# Shaping a minibinder for a Chloroflexota protein

A tryptophan sits in a loop of the target, its broad ring able both to pack against a partner and to donate a hydrogen bond. The target is a pyridoxamine 5'-phosphate oxidase N-terminal domain-containing protein from a Chloroflexota bacterium, possibly just one domain of it. All structures and binding effects here are computed, not measured.

Target sequence: MAANGILLLGTIRADGWPRISPCETYVVDGELLLGMMWQSKKALDLLRDPRITIATVQVDREPKVGDLKLYGSVADVPEPDRRQAYSDVLNAAISWRPKEPYHLFSVDVERAGFISFGDDKKLLRWSVERGVEVLRHPDAAGEG

Starting binder: GRRNFSSLADLKRYFAEYLKEHEDELRKVLKEEGSEDAVIKKMMDLFHQFMEENGLEDLSDSFTATQFQRMMDEQYKQLFGQ

Modelled complex:
């Protein structure tokens, strides 16, 4: 899982409305980590209700590189060594290290979906229970 | 709102003015805690307060952690780096 850069998060506001916001997202030692501005609204949402949806940013009508959706829950990452590992990955990526305080969460992915439309069309679903399932792509199934 | 925010540059300028209005409080934190990190933490609290006071609370999450922290560092240097 290699989500490097900016993804969109769906979090749950106290009033139950969804919040959609951008977030720096990196894979560090096999964990999907989310770094957030200290006391940002999305971080406060997640501290109250850890359920999260994560989506790649889609700006083209024909997303040849694909589109990924993840569903799961977050956990706080307080351990200094895990926070240092995040700092090292971030510095390698953008030549900058975060300073405390900031929120850092790991994502326990429960379900995922992926679809691509380019030369290698794919439709995949993943869950903890079933693993990767290859599904019939709508362009292949529906004749475009 | 109280201020006319037409750009990110405007927001940064007005936040700098807001920090100046709270300078005595920030200098007290620096004196009492003796660390840049404690002052920056207070500045982060003031940013959330600033955004709320200007009716922009729902837009504060448009900043990534990196953008936000770089802005805090810049604002600290502007206020204390002279």
């Amino acid at each position: 899982m290699a989500a490097n850069g900016i993804l969109l998060l769906g979090t749950i506001r106290a009033d139950g409305w969804p919040r959609i916001s951008p977030c720096e997202t990196y894979v560090v030692d096999g964990e999907l980590l989310l770094g957030m501005m200290w006391q940002s609204k999305k971080a406060l949402d997640l501290l109250r209700d850890p359920r999260i949806t994560i989506a790649t940013v889609q700006v083209d009508r024909e997303p040849k590189v694909g589109d990924l959706k993840l569903y799961g829950s977050v956990a706080d990452v307080p351990e200094p060594d895990r926070r240092q590992a995040y700092s090292d990955v971030l510095n390698a990526a953008i030549s900058w290290r975060p300073k405390e305080p900031y929120h850092l969460f790991s994502v326990d992915v429960e379900r995922a979906g992926f679809i691509s439309f380019g030369d290698d069309k794919k439709l995949l679903r993943w869950s903890v229970e079933r693993g990767v399932e290859v599904l019939r792509h709508p362009d292949a199934a529906g004749e475009g | 709102g109280r201020r006319n925010f037409s750009s990110l540059a405007d927001l940064k300028r007005y936040f700098a003015e807001y920090l100046k209005e709270h300078e005595d409080e920030l200098r007290k934190v620096l004196k009492e805690e003796g660390s840049e990190d404690a002052v920056i933490k207070k500045m982060m609290d003031l940013f959330h307060q600033f955004m709320e006071e200007n009716g922009l609370e729902d837009l504060s999450d448009s900043f990534t952690a990196t953008q936000f922290q770089r802005m805090m560092d810049e604002q600290y240097k502007q206020l204390f780096g002279q």

The 82-residue binder meets the target with its second and third helices and the loop between them. Every change is made in the binder, on the best design so far.

## Trial 1

Does changing Lys41 to Glu, Ser62 to Ile, Ala65 to Arg and Arg70 to Met weaken or strengthen the association? In that order, the old residues touch the target's Pro101, Pro22 (faintly), Met36 and Trp96.

The predicted association weakens, and no reliable pose emerges. Charged arginine may suit the greasy methionine poorly, but any of these changes could be responsible.

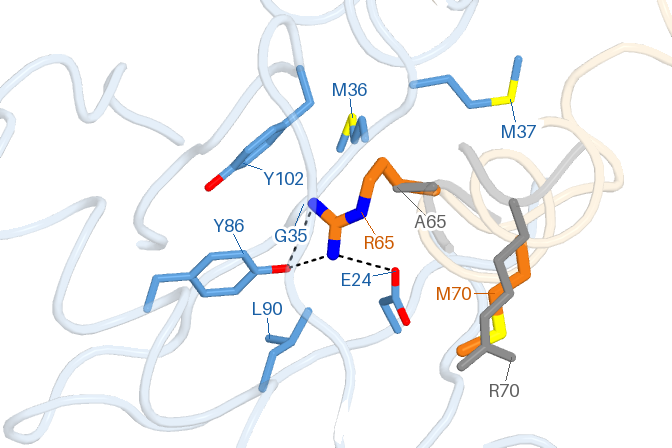
Ala65 to Arg and Arg70 to Met near the target's Met36, Met37 and Tyr102, with old side chains gray, new ones orange and target residues blue. Each close-up shows one of several predicted models, with close polar atoms joined by dashes; a bond that most other predictions lack is treated as absent in the text.

## Trial 2

What does Ala65 to Leu alone do to the interaction? The alanine, on the third helix, rests on the target's Met36.

It greatly tightens the predicted interaction and is carried forward. Leucine keeps that contact and reaches the target's Gly35 and Tyr102, probably filling nonpolar space that a methyl group leaves empty.

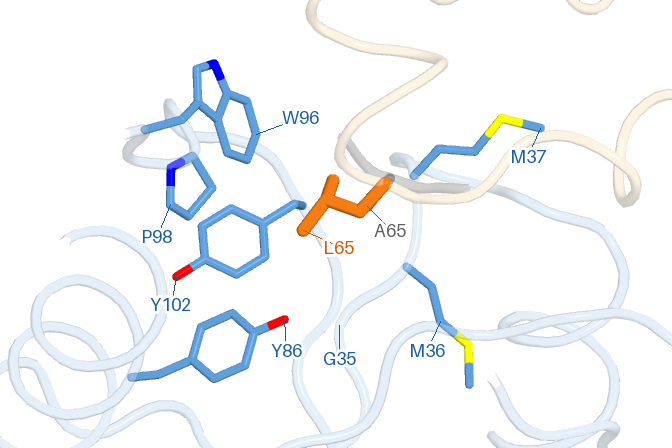
Ala65 to Leu among the target's Gly35, Met36 and Tyr102.

## Trial 3

How would Asp37 to Gln, Leu59 to Phe, Ser60 to Ile and Asp73 to Glu alter engagement? Asp37 forms a salt bridge with the target's Lys99, Ser60 grazes its Met37 and Lys41, and the others make no lasting contact.

Predicted engagement strengthens, and all four are kept. Gln37 lies against the target's Lys99 and hydrogen bonds to its Glu100 backbone. Glu73 takes over the salt bridge and hydrogen bonds to the target's Trp96. Longer polar side chains may reach this loop better, though no change is tested separately.

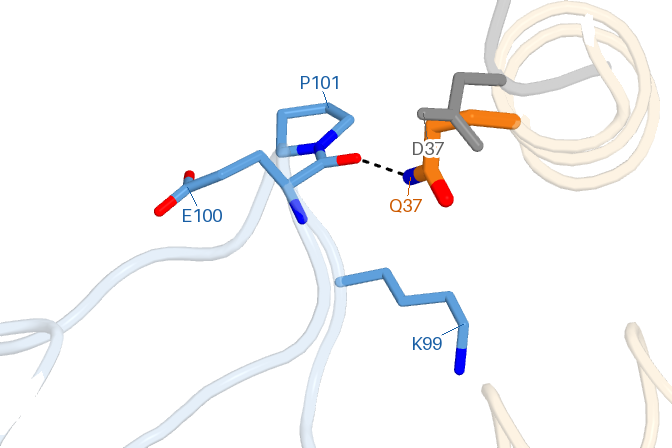
Asp37 to Gln beside the target's Lys99, Glu100 and Pro101.

## Trial 4

Does Gly1 to Ser lose or gain affinity? This terminal glycine has no regular partner on the target.

Neither, by prediction, so glycine stays. Serine also finds no partner, which probably explains the indifference.

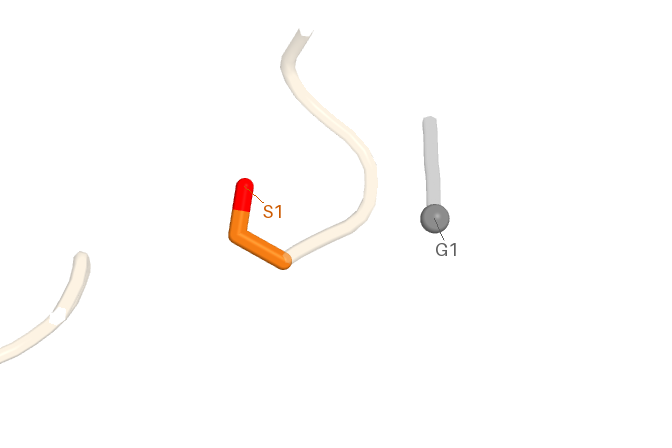
Gly1 to Ser, with the old binder laid onto the new pose and no target residue close enough to draw.

## Trial 5

With His48 to Trp, Glu57 to Arg, Ile60 to Val and Thr64 to Ile, does the binder hold less or more avidly? His48 skims the target's Met37, Trp38 and Gln39, Glu57 its Lys41, and Ile60 its Met37. Thr64 touches the target's Pro22 and hydrogen bonds to its Glu24.

Less avidly, the prediction says. Ile64 adds contact with the target's Ile6 but cannot supply threonine's hydroxyl bond, while Arg57 brings positive charge near the target's Lys41. Either could contribute.

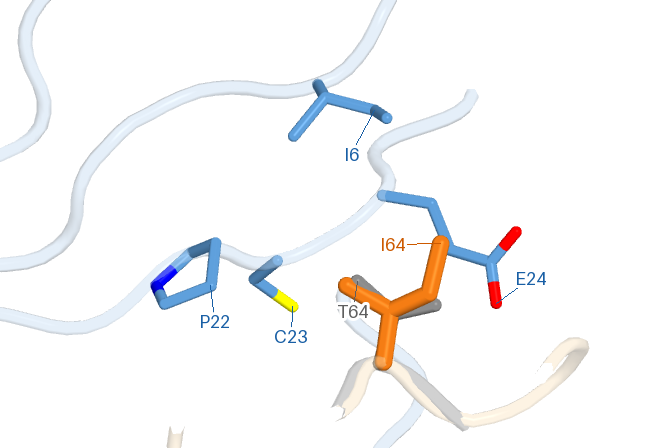
Thr64 to Ile beside the target's Ile6, Pro22, Cys23 and Glu24.

## Trial 6

Does Arg70 to Lys weaken or strengthen the association? The arginine lies on the target's Trp96 and hydrogen bonds to its Ile94 backbone.

It does neither in the model, and arginine remains. Lysine keeps the ring contact without the hydrogen bond, suggesting that this bond is dispensable.

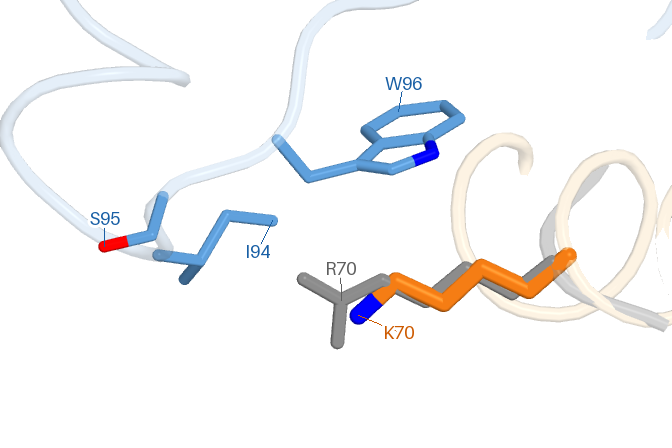
Arg70 to Lys near the target's Ile94, Ser95 and Trp96.

## Trial 7

What do Leu65 to Ile, Gln69 to Leu, Arg70 to Gly and Glu73 to Asn do to the interaction? Leu65 nestles against the target's Gly35, Met36 and Tyr102. The others meet its Trp96, with Gln69 and Glu73 also bonding to its Lys99, and Arg70 to its Ile94.

They loosen the predicted interaction sharply, leaving no trustworthy pose. Losing polar partners for the target's loop may matter, as may putting flexible glycine in a helix.

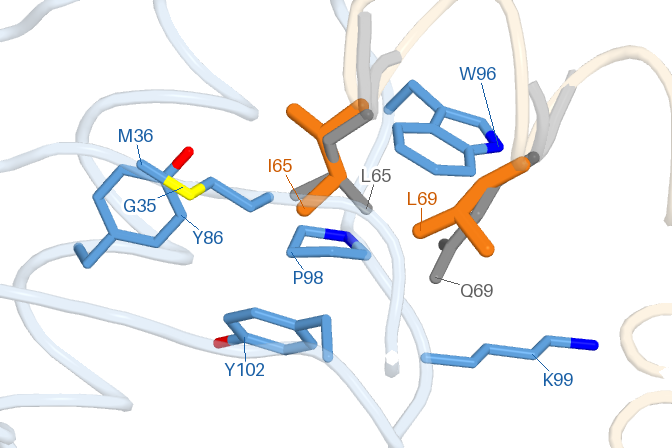
Leu65 to Ile and Gln69 to Leu near the target's Met36, Trp96, Lys99 and Tyr102.

## Trial 8

How would Asp61 to Tyr, Thr64 to Gly and Phe68 to Arg alter engagement? Asp61 hydrogen bonds to the backbone of the target's Lys41 and Lys42 and pairs with the latter's charge. Thr64 bonds to the target's Glu24, and Phe68 leans on its Met37.

Predicted engagement is much weaker, and the binder cannot be placed with confidence. Plausibly, each replacement discards useful chemistry: a carboxylate, a hydroxyl and a nonpolar ring.

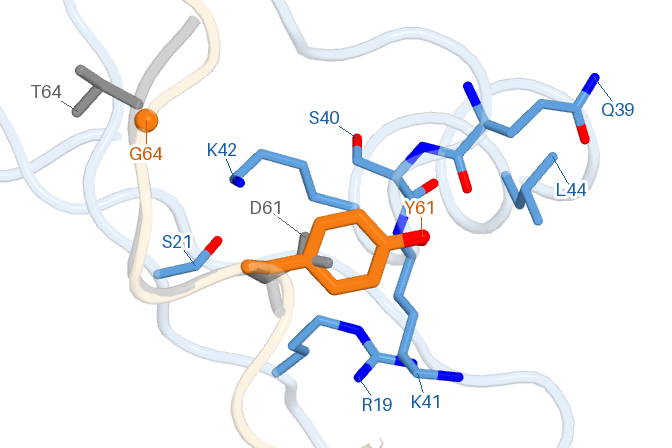
Asp61 to Tyr and Thr64 to Gly, laid onto the earlier design's pose near the target's Ser40, Lys41 and Lys42.

## Trial 9

Is affinity lost or gained with Lys41 to Asp, Met44 to Ile and Arg70 to Val? The first two touch the target's Pro101, and Arg70 its Trp96 and Ile94.

Predicted affinity falls. Val70 still meets the target's Trp96, but the binder's Gln69 and Glu73 lose hold of it, and Ile44 merely brushes the target's Trp38. Thinner coverage of the ring, or branched residues that suit helices poorly, may be the cause.

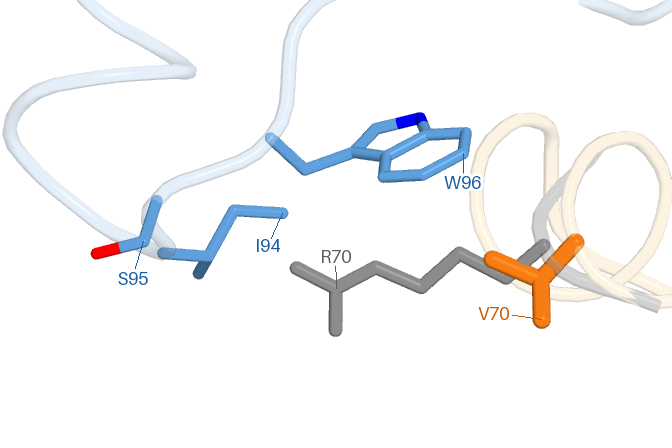
Arg70 to Val near the target's Ile94, Ser95 and Trp96.

## Trial 10

Does Ala9 to Glu make binding less or more avid? This first-helix alanine has no persistent target contact.

Predicted binding is about equally avid, so alanine stays. Glutamate likewise finds no partner. The binder's Met44 slips off the target's Pro101, as in trials 4 and 6, so that contact seems to matter little.

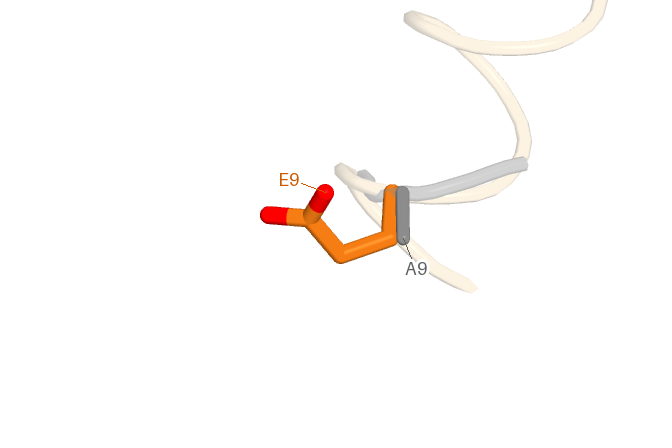
Ala9 to Glu, with no target residue near enough to draw.

## Trial 11

Do Thr64 to Leu, Gln69 to Asn, Arg70 to Leu and Glu73 to Asp weaken or strengthen the association? The old residues hydrogen bond to the target's Glu24, Lys99, Ile94 and Trp96, respectively, and Glu73 also pairs with its Lys99.

They weaken the modelled association. Those hydrogen bonds vanish, although Asp73 keeps the salt bridge and Leu64 spreads onto the target's Ile6 and Cys23. Extra packing apparently fails to repay the lost polar contacts.

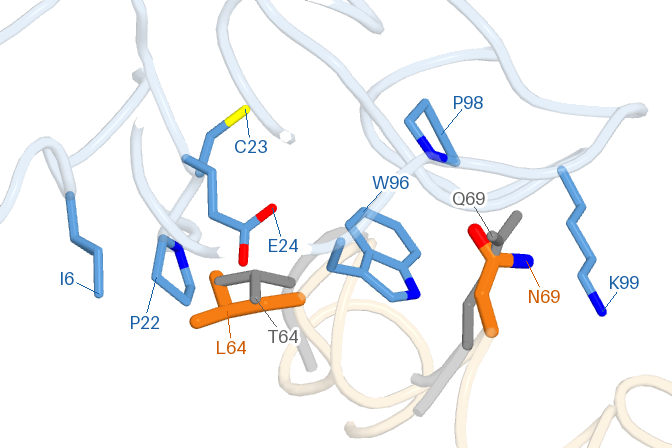
Thr64 to Leu and Gln69 to Asn near the target's Glu24, Trp96 and Lys99.

## Trial 12

What does Phe68 to Trp do to the interaction? The phenylalanine rests on the target's Met37.

Nothing notable: the predicted interaction holds, and phenylalanine is retained. Tryptophan covers the same methionine, so either aromatic ring seems adequate.

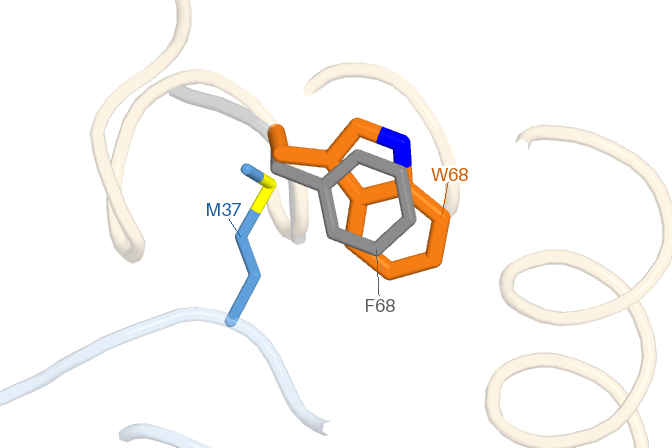
Phe68 to Trp beside the target's Met37.

## Trial 13

How would Glu33 to Tyr, Gln69 to Asp, Glu73 to Asp and Lys77 to Glu alter engagement? Gln69 and Glu73 both engage the target's Trp96 and Lys99, while the others have no steady partner.

Computed engagement weakens. Asp69 preserves glutamine's contacts, and Asp73 keeps the salt bridge but again lacks the hydrogen bond to the target's Trp96. Shorter reach or crowded negative charges may hurt, but the contacts leave the cause open.

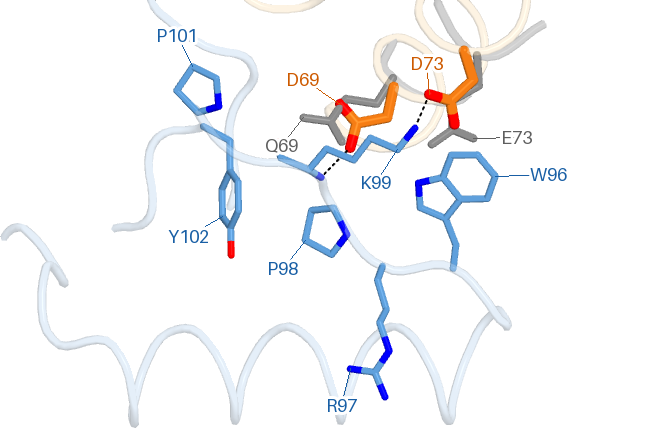
Gln69 to Asp and Glu73 to Asp near the target's Trp96, Pro98 and Lys99.

## Trial 14

Does the binder lose or gain affinity with Arg3 to His, Met43 to Ile and Leu79 to Val? None consistently touches the target.

It gains predicted affinity, and all three are carried forward. The new residues make no steady contact either, but the binder's Gln37 shifts onto the target's Glu100 and Pro101, and its Ile40 meets the target's Lys99. The helices may settle differently, though the contacts do not clearly explain the gain.

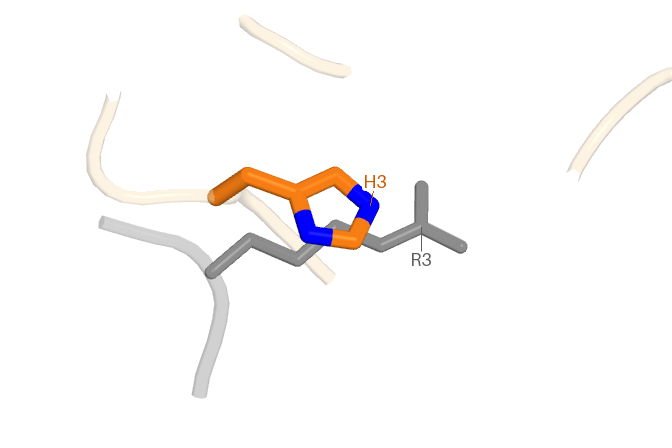
Arg3 to His, with no target residue close enough to show.

## Trial 15

With Gln37 to Tyr, His48 to Trp and Leu65 to Tyr, is binding less or more avid? Gln37 touches the target's Glu100 and Pro101, His48 its Gln39 and Lys41, and Leu65 its Gly35, Met36, Pro98 and Tyr102.

Far less avid, by prediction, with no dependable pose. The bulky rings may overcrowd the interface, but their separate effects are unknown.

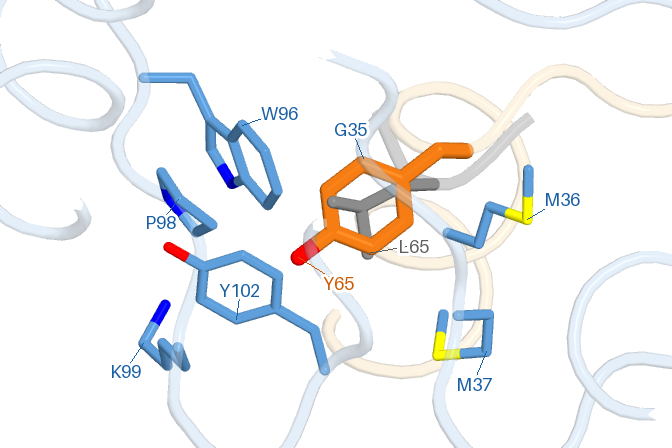
Leu65 to Tyr among the target's Gly35, Met36, Pro98 and Tyr102.

## Trial 16

Do Gln37 to Leu, Asp58 to Asn, Asp61 to Thr and Leu65 to Phe weaken or strengthen the association? Gln37 and Leu65 sit as just described, Asp58 grazes the target's Arg13, and Asp61 grips its Ser40, Lys41 and Lys42.

The predicted association weakens greatly. Phe65 keeps leucine's contacts and adds the target's Met37, but Thr61 gives up the salt bridge and the side-chain bonds to the target's backbone. Losing that carboxylate is a likely contributor.

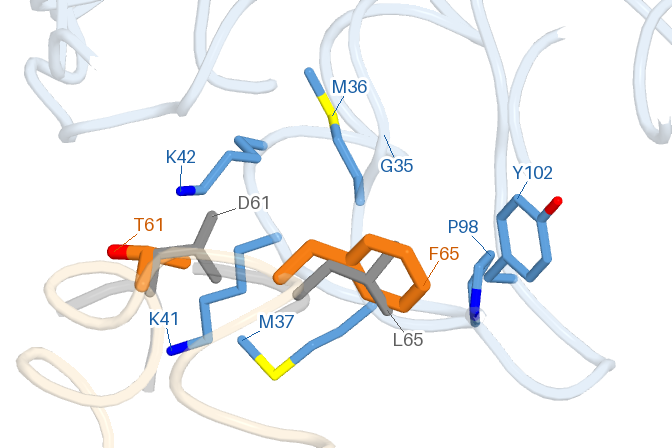
Leu65 to Phe and Asp61 to Thr near the target's Met36, Lys41, Lys42 and Tyr102.

## Trial 17

What do Lys41 to Asp, Asp61 to Ser and Gln69 to His do to the interaction? The binder's Lys41 touches the target's Trp38 and Pro101, Asp61 bonds to its Lys41 and Lys42, and Gln69 engages its Trp96 and Lys99.

They greatly loosen the predicted interaction. Ser61 keeps the backbone bonds but has no salt bridge, hinting that charge matters here. However, His69 also lets go of the target's Lys99, and Asp41 scarcely reaches its Pro101.

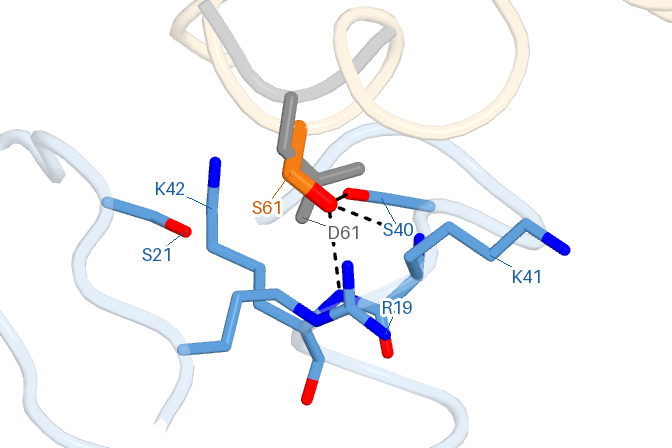
Asp61 to Ser near the target's Ser40, Lys41 and Lys42.

## What this target wants

The best design comes from trial 14 and includes the changes from trials 2 and 3. It is predicted to bind far better than the start, with a confidently modelled interface.

Final binder: GRHNFSSLADLKRYFAEYLKEHEDELRKVLKEEGSEQAVIKKIMDLFHQFMEENGLEDFIDSFTLTQFQRMMEEQYKQVFGQ

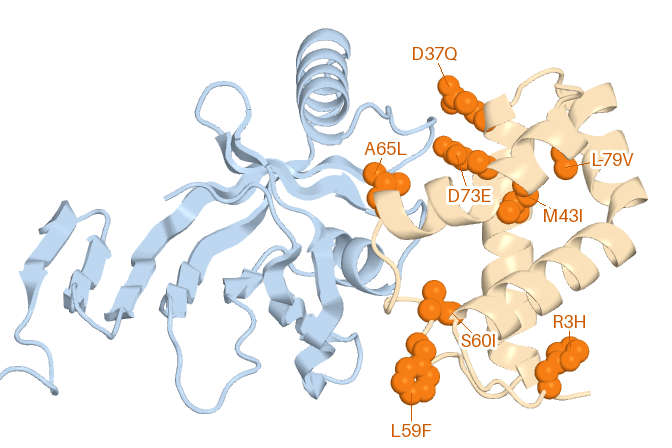
The final complex, with the target pale blue, the binder pale orange and side chains that differ from the start as orange spheres.

The predictions most clearly favor leucine at binder position 65, against the target's Gly35, Met36, Pro98 and Tyr102. An aromatic ring at 68 covers the target's Met37, and arginine or lysine at 70 lies on its Trp96.

Around this core, they favor well-placed polar groups. The binder's Asp61 meets the target's Lys41 and Lys42, and its Thr64 and Thr66 bond to the target's Glu24. Its Gln69 and Glu73 reach the target's Lys99 backbone and Trp96, respectively, while Gln37, Ile40 and Lys41 pack around the target's Pro101.

The predictions discourage removing the charge at binder position 61 or the hydroxyl at 64, shortening 69 and 73, placing an acid at 41, or adding bulky rings at 48 and 65. These cautions are tentative, since each rests on changes made in groups.